Researcher: The target is large ribosomal subunit protein uL18 from the Patescibacteria group, possibly just one domain of it: MKTKNEKRLRRKLRIRAKVSGTKDRPRMAVFRSNTSLYVQMIDDGTGRTLMAASIKGASMVNAKKLGTDIVVLAKKHHIKAVVFDRGGYRYHGVVKVLADAVREGGLLV

The starting binder is a nanobody: QVQLVESGGGSVQAGGSLRLSCAASGYTDRIVDMAWFRQAPGKGDERVAVILTRFGKPNYADSVKGRFTISQDNAKNTVYLQMNSLKPEDTALYYCASLTVGLLSGNYDNWGQGTQVTVSS

Predicted starting complex, target first:
Amino acid sequence: MKTKNEKRLRRKLRIRAKVSGTKDRPRMAVFRSNTSLYVQMIDDGTGRTLMAASIKGASMVNAKKLGTDIVVLAKKHHIKAVVFDRGGYRYHGVVKVLADAVREGGLLV
Amino acid sequence: QVQLVESGGGSVQAGGSLRLSCAASGYTDRIVDMAWFRQAPGKGDERVAVILTRFGKPNYADSVKGRFTISQDNAKNTVYLQMNSLKPEDTALYYCASLTVGLLSGNYDNWGQGTQVTVSS
Repeated sequence: MKTKNEKRLRRKLRIRAKVSGTKDRPRMAVFRSNTSLYVQMIDDGTGRTLMAASIKGASMVNAKKLGTDIVVLAKKHHIKAVVFDRGGYRYHGVVKVLADAVREGGLLV
Repeated sequence: QVQLVESGGGSVQAGGSLRLSCAASGYTDRIVDMAWFRQAPGKGDERVAVILTRFGKPNYADSVKGRFTISQDNAKNTVYLQMNSLKPEDTALYYCASLTVGLLSGNYDNWGQGTQVTVSS
């Protein structure tokens, strides 16, 4: 049986061609470890990560806080829009809360 | 803190190949990107390759595209630079860098000491 991470990687490969970021509209990529939630905003043209943040504990409360925090950083760097990349995770739970918090904070998602 | 140690440098004739390694230790679960830079004598730093380690996505400078390949082994916390069809202008000190989560500018915050690559005619 394939592991949870292997199944996620297969889903990611299937959607890779449709999710790409630029300097002005970076790709907001999400990653969940066993203990943490990570987000990074990526300019895929240059391969540069424009910003990255994490929070310990992948709870709904922490996902909302992480989303709020990354929006503050994005606005300081004049980023107004992102392309959301759920990283092969299902769009619910903490991933959805993170994306909703970013949208509610004023970034075009 | 993250520590980076490069290896695999040496001398090779033009057209030859070398494989560099960069082993990361410490708080490696915070690393989001790893990159290879080079500095030739009398020149500034050039980022030749980067890999977004959580996604496995590489990006290359035009000067090395098609000749160099960056890859990773997550079990060993190591990235590699396979350098093929080497040219004398590839002669440089090659060093790796990592970007950890929590940085606002996207500037690499950990740097290795480097490994020398010399390509002779």

How does it sit on the target?

Modeller: Every structure and binding effect here is computed, with none measured in a laboratory. Numbering runs sequentially along each chain, without an antibody scheme.

The binder lies mainly across the target's strands. In CDR1, its D29 and D33 form hydrogen bonds with target Y38 and T49. In CDR2, its L52, R54 and F55 rest against target I42, F31 and Y38, and A29 respectively, while its K57 forms a salt bridge with target D44. In CDR3, its V101 nestles against target Y38 and A52 to S54, and its L104 reaches helical target L73. This design is our first template.

Researcher: Had CDR3 carried L to D at position 104 and S to L at position 105, would the binder hold on more firmly?

Modeller: Yes, more firmly, the predictions say. Position 104 trades a nonpolar contact with target L73 for a hydrogen bond to target H77. At 105, leucine settles against target L50, which serine only grazed. Both pairings make chemical sense, but neither mutation can take the credit alone. Both enter the template.

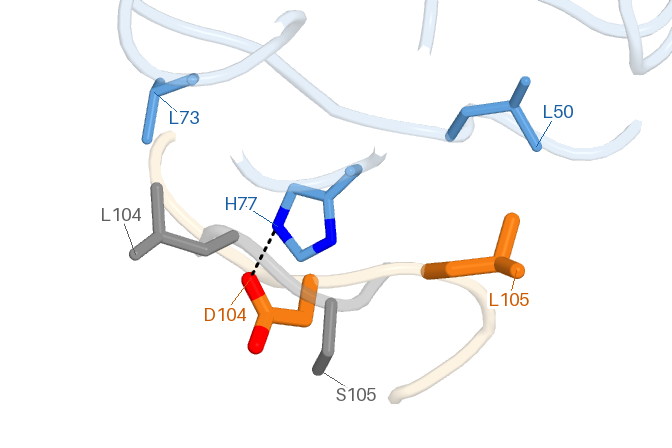
L to D at position 104 and S to L at position 105 near target L50, L73 and H77, with old side chains gray, new ones orange and target residues blue. Only one of the repeated predictions is pictured each time, with dashes for its possible hydrogen bonds; the text goes by what most predictions agree on, which may be fewer bonds.

Researcher: Does R to W at position 54, with L to V at position 103, do anything to binding?

Modeller: Yes, it greatly weakens predicted binding. Binder R54 lay against target F31 and Y38 and hydrogen-bonded to the tyrosine, while binder L103 had no lasting contact. The variant cannot be placed reliably. I suspect position 54, where a rigid, neutral ring replaces a flexible, charged chain, but the pair doesn't prove it. We keep the template.

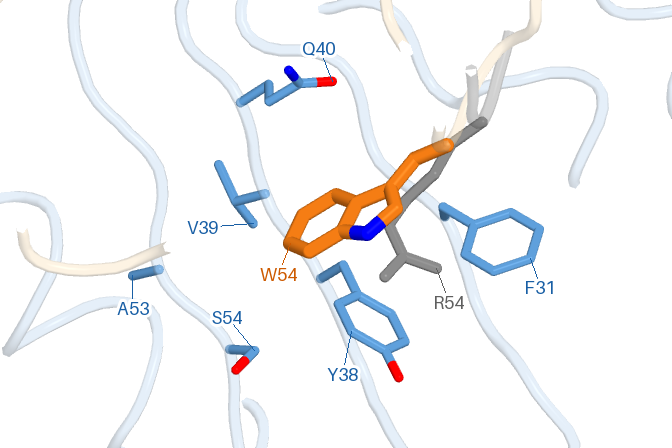
R to W at position 54, with target residues including F31, Y38 and Q40.

Researcher: Suppose we introduce R to E at position 54 and D to I at position 104. What happens?

Modeller: Predicted binding drops sharply, and no dependable pose emerges. Glutamate reverses the charge beside target F31 and Y38, whose aromatic faces generally favor cations. Isoleucine cannot make the side-chain hydrogen bond to target H77. Either could be responsible, and neither is kept.

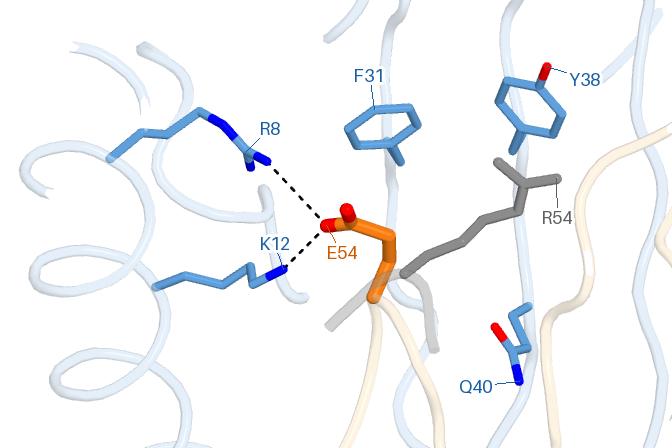
R to E at position 54, with target R8, K12, F31, Y38 and Q40.

Researcher: Would L to I at position 103, by itself, tighten or loosen the grip?

Modeller: Neither, by the prediction. Neither side chain stays in contact with the target, so reshaping this CDR3 residue probably changes little at the interface. The template keeps leucine.

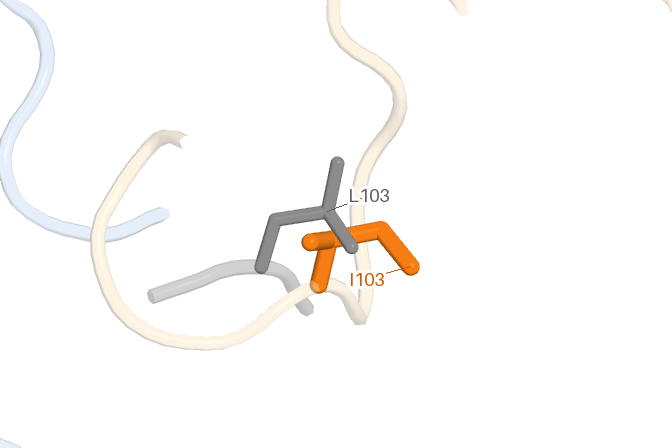
L to I at position 103, with no target residue close enough to be drawn.

Researcher: With R to Q at position 30 and F to W at position 55, would the binder hold more firmly?

Modeller: No, it is predicted to hold about as firmly as before. Binder R30, in CDR1, only brushed target S54, and glutamine makes no stable contact. Binder F55 covered target A29, V30 and F31. Tryptophan gives up F31, reaches target K12 and G87, and hydrogen-bonds to target Q40 and, through backbone, R16. That wider reach brings the pair no evident gain, so the template stands.

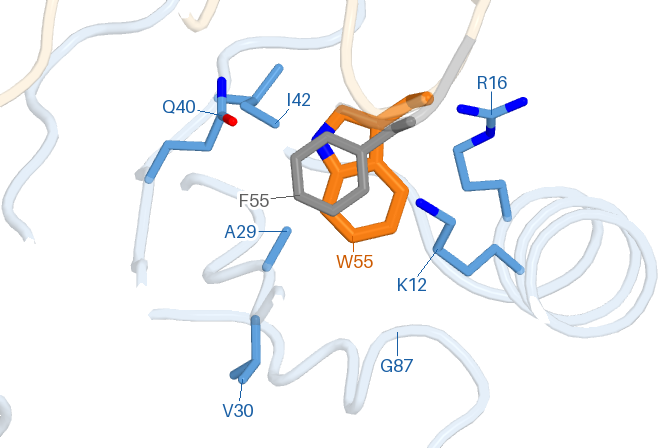
F to W at position 55, with target residues including K12, R16, A29, V30, Q40 and G87.

Researcher: Does R to K at position 54 do anything to binding?

Modeller: Yes, it strengthens predicted binding. Lysine still lies against target F31 and Y38, though arginine's hydrogen bond to Y38 is gone, so the contacts don't explain the gain. Since the tryptophan and glutamate variants fared badly, I infer that a flexible, positive side chain suits these rings, with the slimmer one perhaps fitting more easily. K54 joins the template.

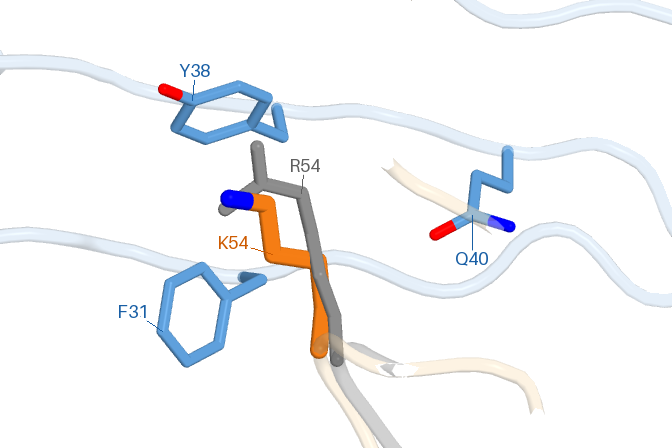
R to K at position 54, with target F31, Y38 and Q40.

Researcher: Say we introduce L to G at position 52 and G to F at position 106. What happens to binding?

Modeller: It falls steeply in the prediction, with no trustworthy pose. Glycine removes the CDR2 side chain that covered target I42. Phenylalanine adds bulk in CDR3 just where the binder's backbone hydrogen-bonds to that of target L50. A cavity, crowding or both could be the cause. The template is unchanged.

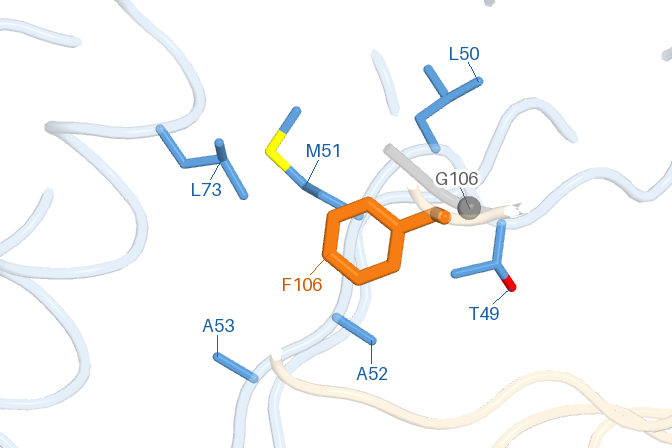
G to F at position 106, overlaid on the template's pose, with target T49 to A53 and L73.

Researcher: Would L to I at position 103 plus L to G at position 105 tighten or loosen the grip?

Modeller: Likely neither, as modelled. Position 103 makes only glancing contacts either way. Binder L105, which in this template leans on target H77, loses its side chain, but glycine forms a backbone hydrogen bond with target L50 and binder D104 moves against H77. Those contacts may compensate. We stay with the template.

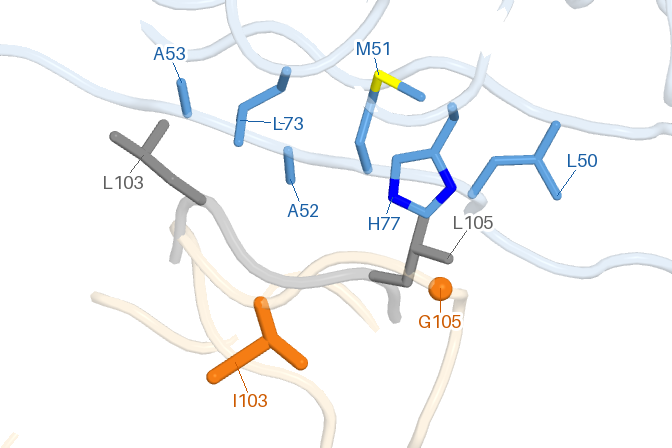
L to G at position 105 and L to I at position 103, with target L50 to A53, L73 and H77.

Researcher: Had position 105 gone from L to P, would the hold be firmer?

Modeller: No, the predicted hold is far weaker, and the binder finds no convincing placement. Losing leucine's contact with target H77 seems insufficient as a reason, because the glycine variant was tolerated. Proline restricts the backbone and lacks an amide hydrogen, so it may distort the loop beside target L50. Leucine stays.

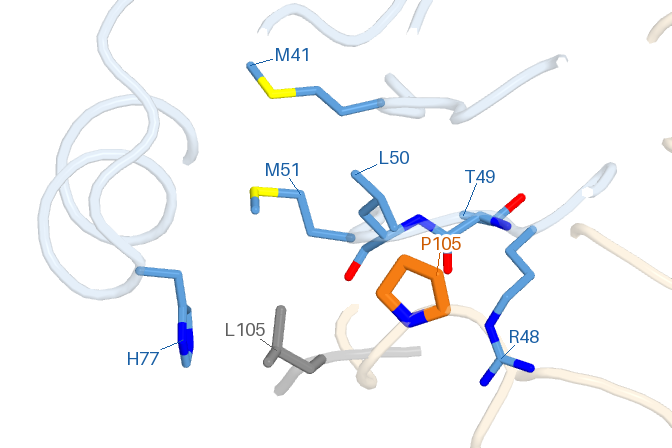
L to P at position 105, overlaid on the template's pose, with target residues including T49, L50 and H77.

Researcher: Does L to W at position 99 affect binding?

Modeller: Yes, it severely weakens predicted binding. Binder L99, early in CDR3, rested on target T49, and with tryptophan there is no reliable pose. The large ring probably lacks room against this strand, so it is not kept.

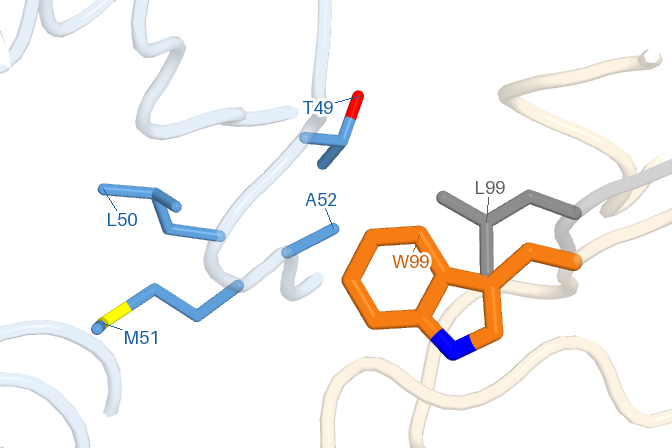
L to W at position 99, with target T49, L50, M51 and A52.

Researcher: What happens if we introduce F to M at position 55 and D to L at position 104?

Modeller: Predicted binding decreases. Binder F55 spanned target A29, V30, F31 and Q40, whereas methionine retains only A29. Binder D104 just skims target L50 and L73 in this template, and leucine has no persistent contact. Thinner packing or the lost charge could each contribute. Neither mutation carries forward.

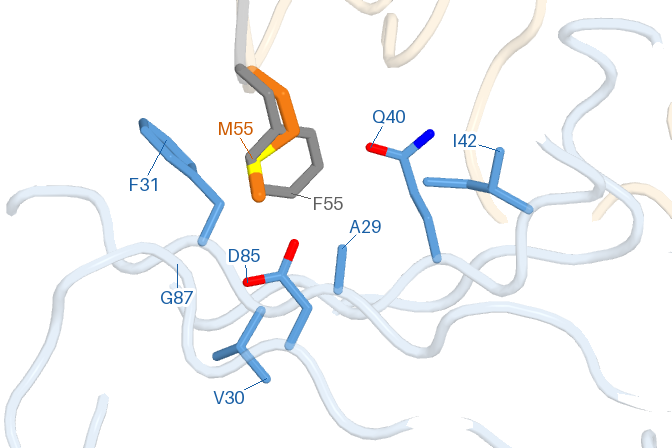
F to M at position 55, with target residues including A29, V30, F31 and Q40.

Researcher: Would L to I at position 99 with G to S at position 106 tighten or loosen the grip?

Modeller: Tighten it, according to the prediction. Isoleucine sits more lightly on target T49 than leucine did. Serine keeps the backbone pairing with target L50, rests against that residue and adds a backbone hydrogen bond to target R48. Binder V32 and D33 also close in on T49, although hydrogen bonds from binder D33 to target Q40 and binder G102 to target A52 disappear. The pair may seat the binder better along this strand, and both enter the template.

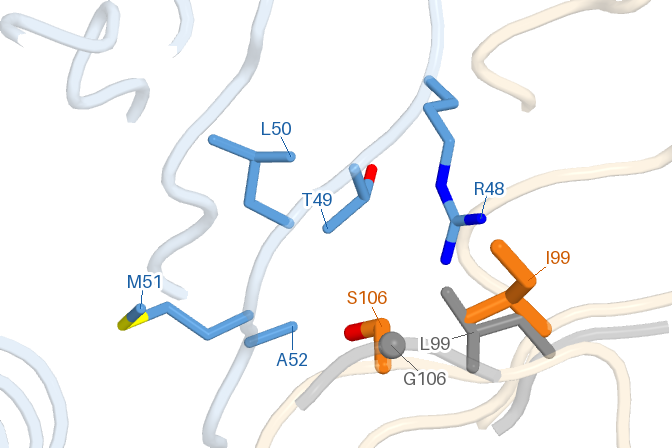
G to S at position 106 and L to I at position 99, with target R48 to A52.

Researcher: With D to S at position 29 and G to D at position 102, would it hold more firmly?

Modeller: No, much less firmly in the prediction. Position 29 keeps its backbone hydrogen bond to target Y38, and position 102 still only grazes target A52. Elsewhere, binder V32 gains a hydrogen bond to target Q40, but binder V32, L52 and L105 lose their packing on target T49, R48 and H77 respectively. The interface seems to shift, though the contacts at the mutated sites don't reveal why. The template remains.

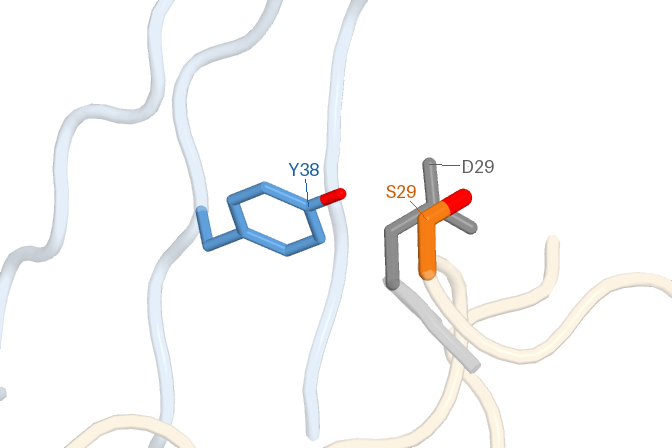
D to S at position 29, with target Y38.

Researcher: Does V to H at position 32, with V to S at position 50, change binding?

Modeller: Yes, predicted binding is far weaker, with no credible pose. Binder V32 fitted among target Q40, T49 and A52, and binder V50 lay on target G47. Histidine may be too large or polar for the first spot, and serine may cover the second poorly. The trial cannot separate them, and both valines stay.

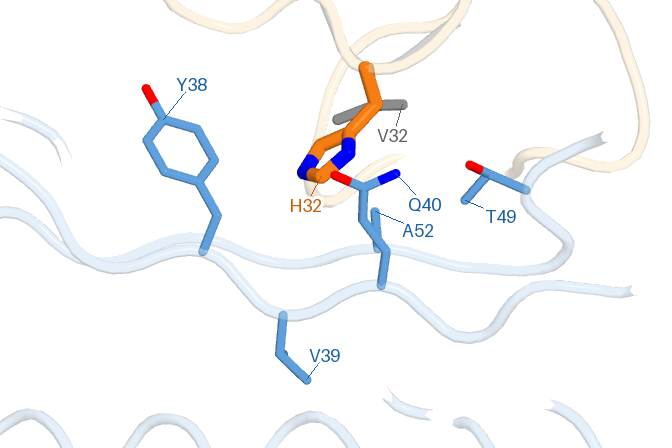
V to H at position 32, overlaid on the template's pose, with target residues including Q40, T49 and A52.

Researcher: Suppose we introduce I to V at position 99 and L to E at position 105. What follows?

Modeller: Predicted binding decreases. Valine loses isoleucine's light touch on target R48 and T49, and glutamate leaves target H77, merely brushing target L50. Binder G102 regains its backbone bond to target A52, but binder L52 and S106 lose packing, and framework R47 comes close to the like charge of target R48. Looser packing and repulsion plausibly contribute. We keep the template.

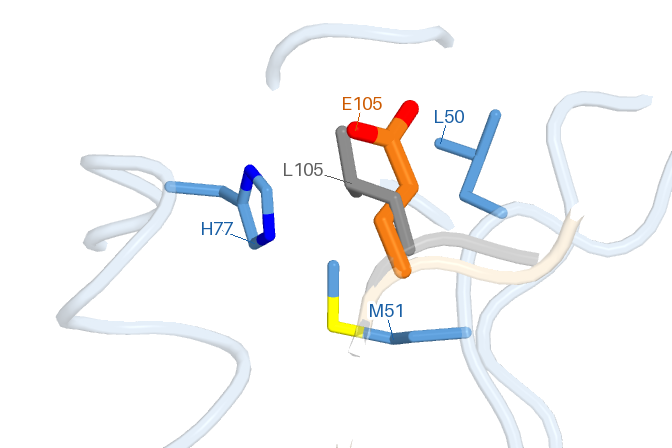
L to E at position 105, with target L50, M51 and H77.

Researcher: Would D to A at position 29 and K to Q at position 54 tighten or loosen the grip?

Modeller: Loosen it greatly, the prediction says, leaving no dependable pose. Alanine could in principle keep the backbone bond to target Y38, while glutamine removes the positive charge beside target F31 and Y38. That fits the pattern at 54, but the other variant lacking binder D29 also fared badly, so either may matter. Neither is adopted.

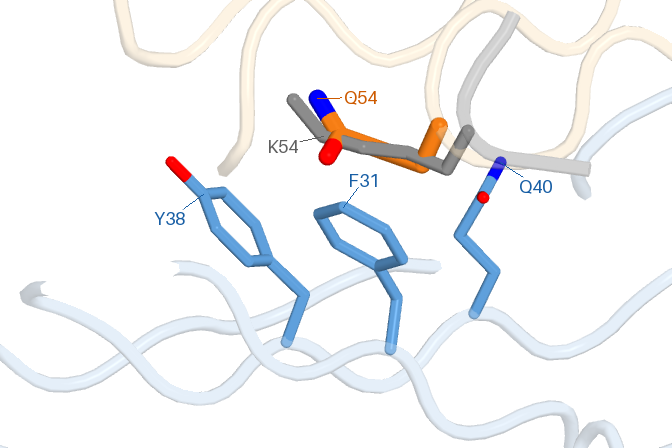
K to Q at position 54, with target F31, Y38 and Q40.

Researcher: Had the binder carried F to L at position 55 and Y to F at position 108, would it hold more firmly?

Modeller: No, about as firmly, as computed. Leucine keeps target A29 and Q40 but loses V30, F31 and I42. In CDR3, phenylalanine lies against target R48, which tyrosine scarcely reached. Binder N59 gains a hydrogen bond to target D44, while binder R47 loses one to target T46. Gains and losses may cancel, and the template is retained.

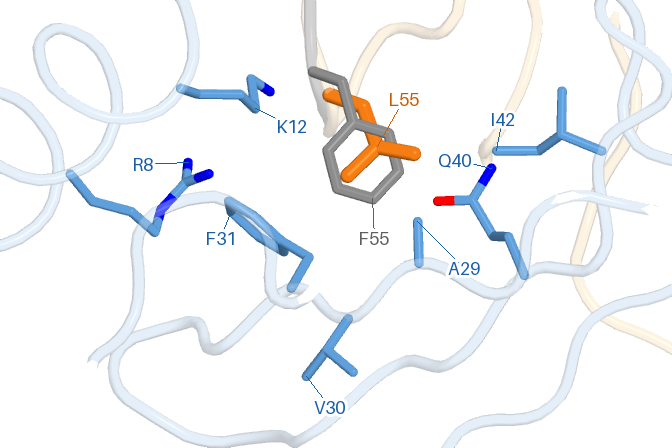
F to L at position 55, with target residues including A29, V30, F31, Q40 and I42.

Researcher: Which design is best overall?

Modeller: The template carrying K54, I99, D104, L105 and S106, which is predicted to bind far better than the start and has a confidently modelled interface: QVQLVESGGGSVQAGGSLRLSCAASGYTDRIVDMAWFRQAPGKGDERVAVILTKFGKPNYADSVKGRFTISQDNAKNTVYLQMNSLKPEDTALYYCASITVGLDLSNYDNWGQGTQVTVSS

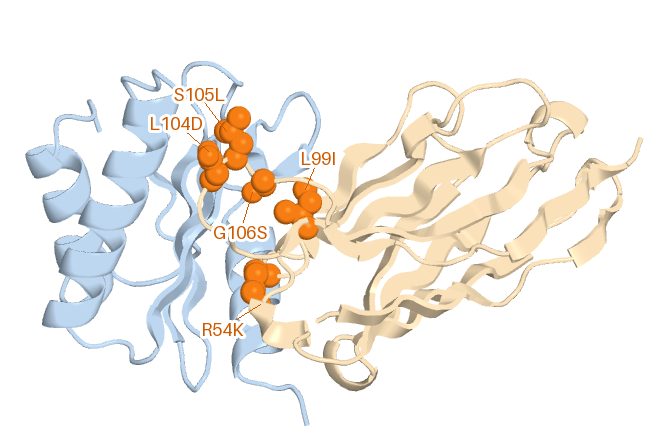
The whole final complex, with the target pale blue, the binder pale orange and side chains that differ from the start as orange spheres.

Researcher: So what does this target want from a binder?

Modeller: The predictions favor a flexible cation at binder position 54 against target F31 and Y38, with lysine ahead of arginine. Beside it, a sizeable hydrophobic residue at 55 covers target A29. Aliphatic residues at binder 32, 50, 52 and 101 supply packing across the strands, while binder D29, D33 and K57 make polar links to target Y38, T49 and D44.

In CDR3, they favor a mid-sized aliphatic residue at 99 and a small one at 106, whose backbone pairs with target L50. Aspartate at 104 ends up in a salt bridge with target K76 and a hydrogen bond with target H77, and leucine at 105 also rests on H77. Position 103 accepts leucine or isoleucine.

They most clearly disfavor tryptophan at binder 99 and proline at 105. Less certainly, since these came in pairs, they argue against losing the charge at 29 or 54, adding bulk at 32 or 106, shrinking 50 or 52, and placing aspartate at 102.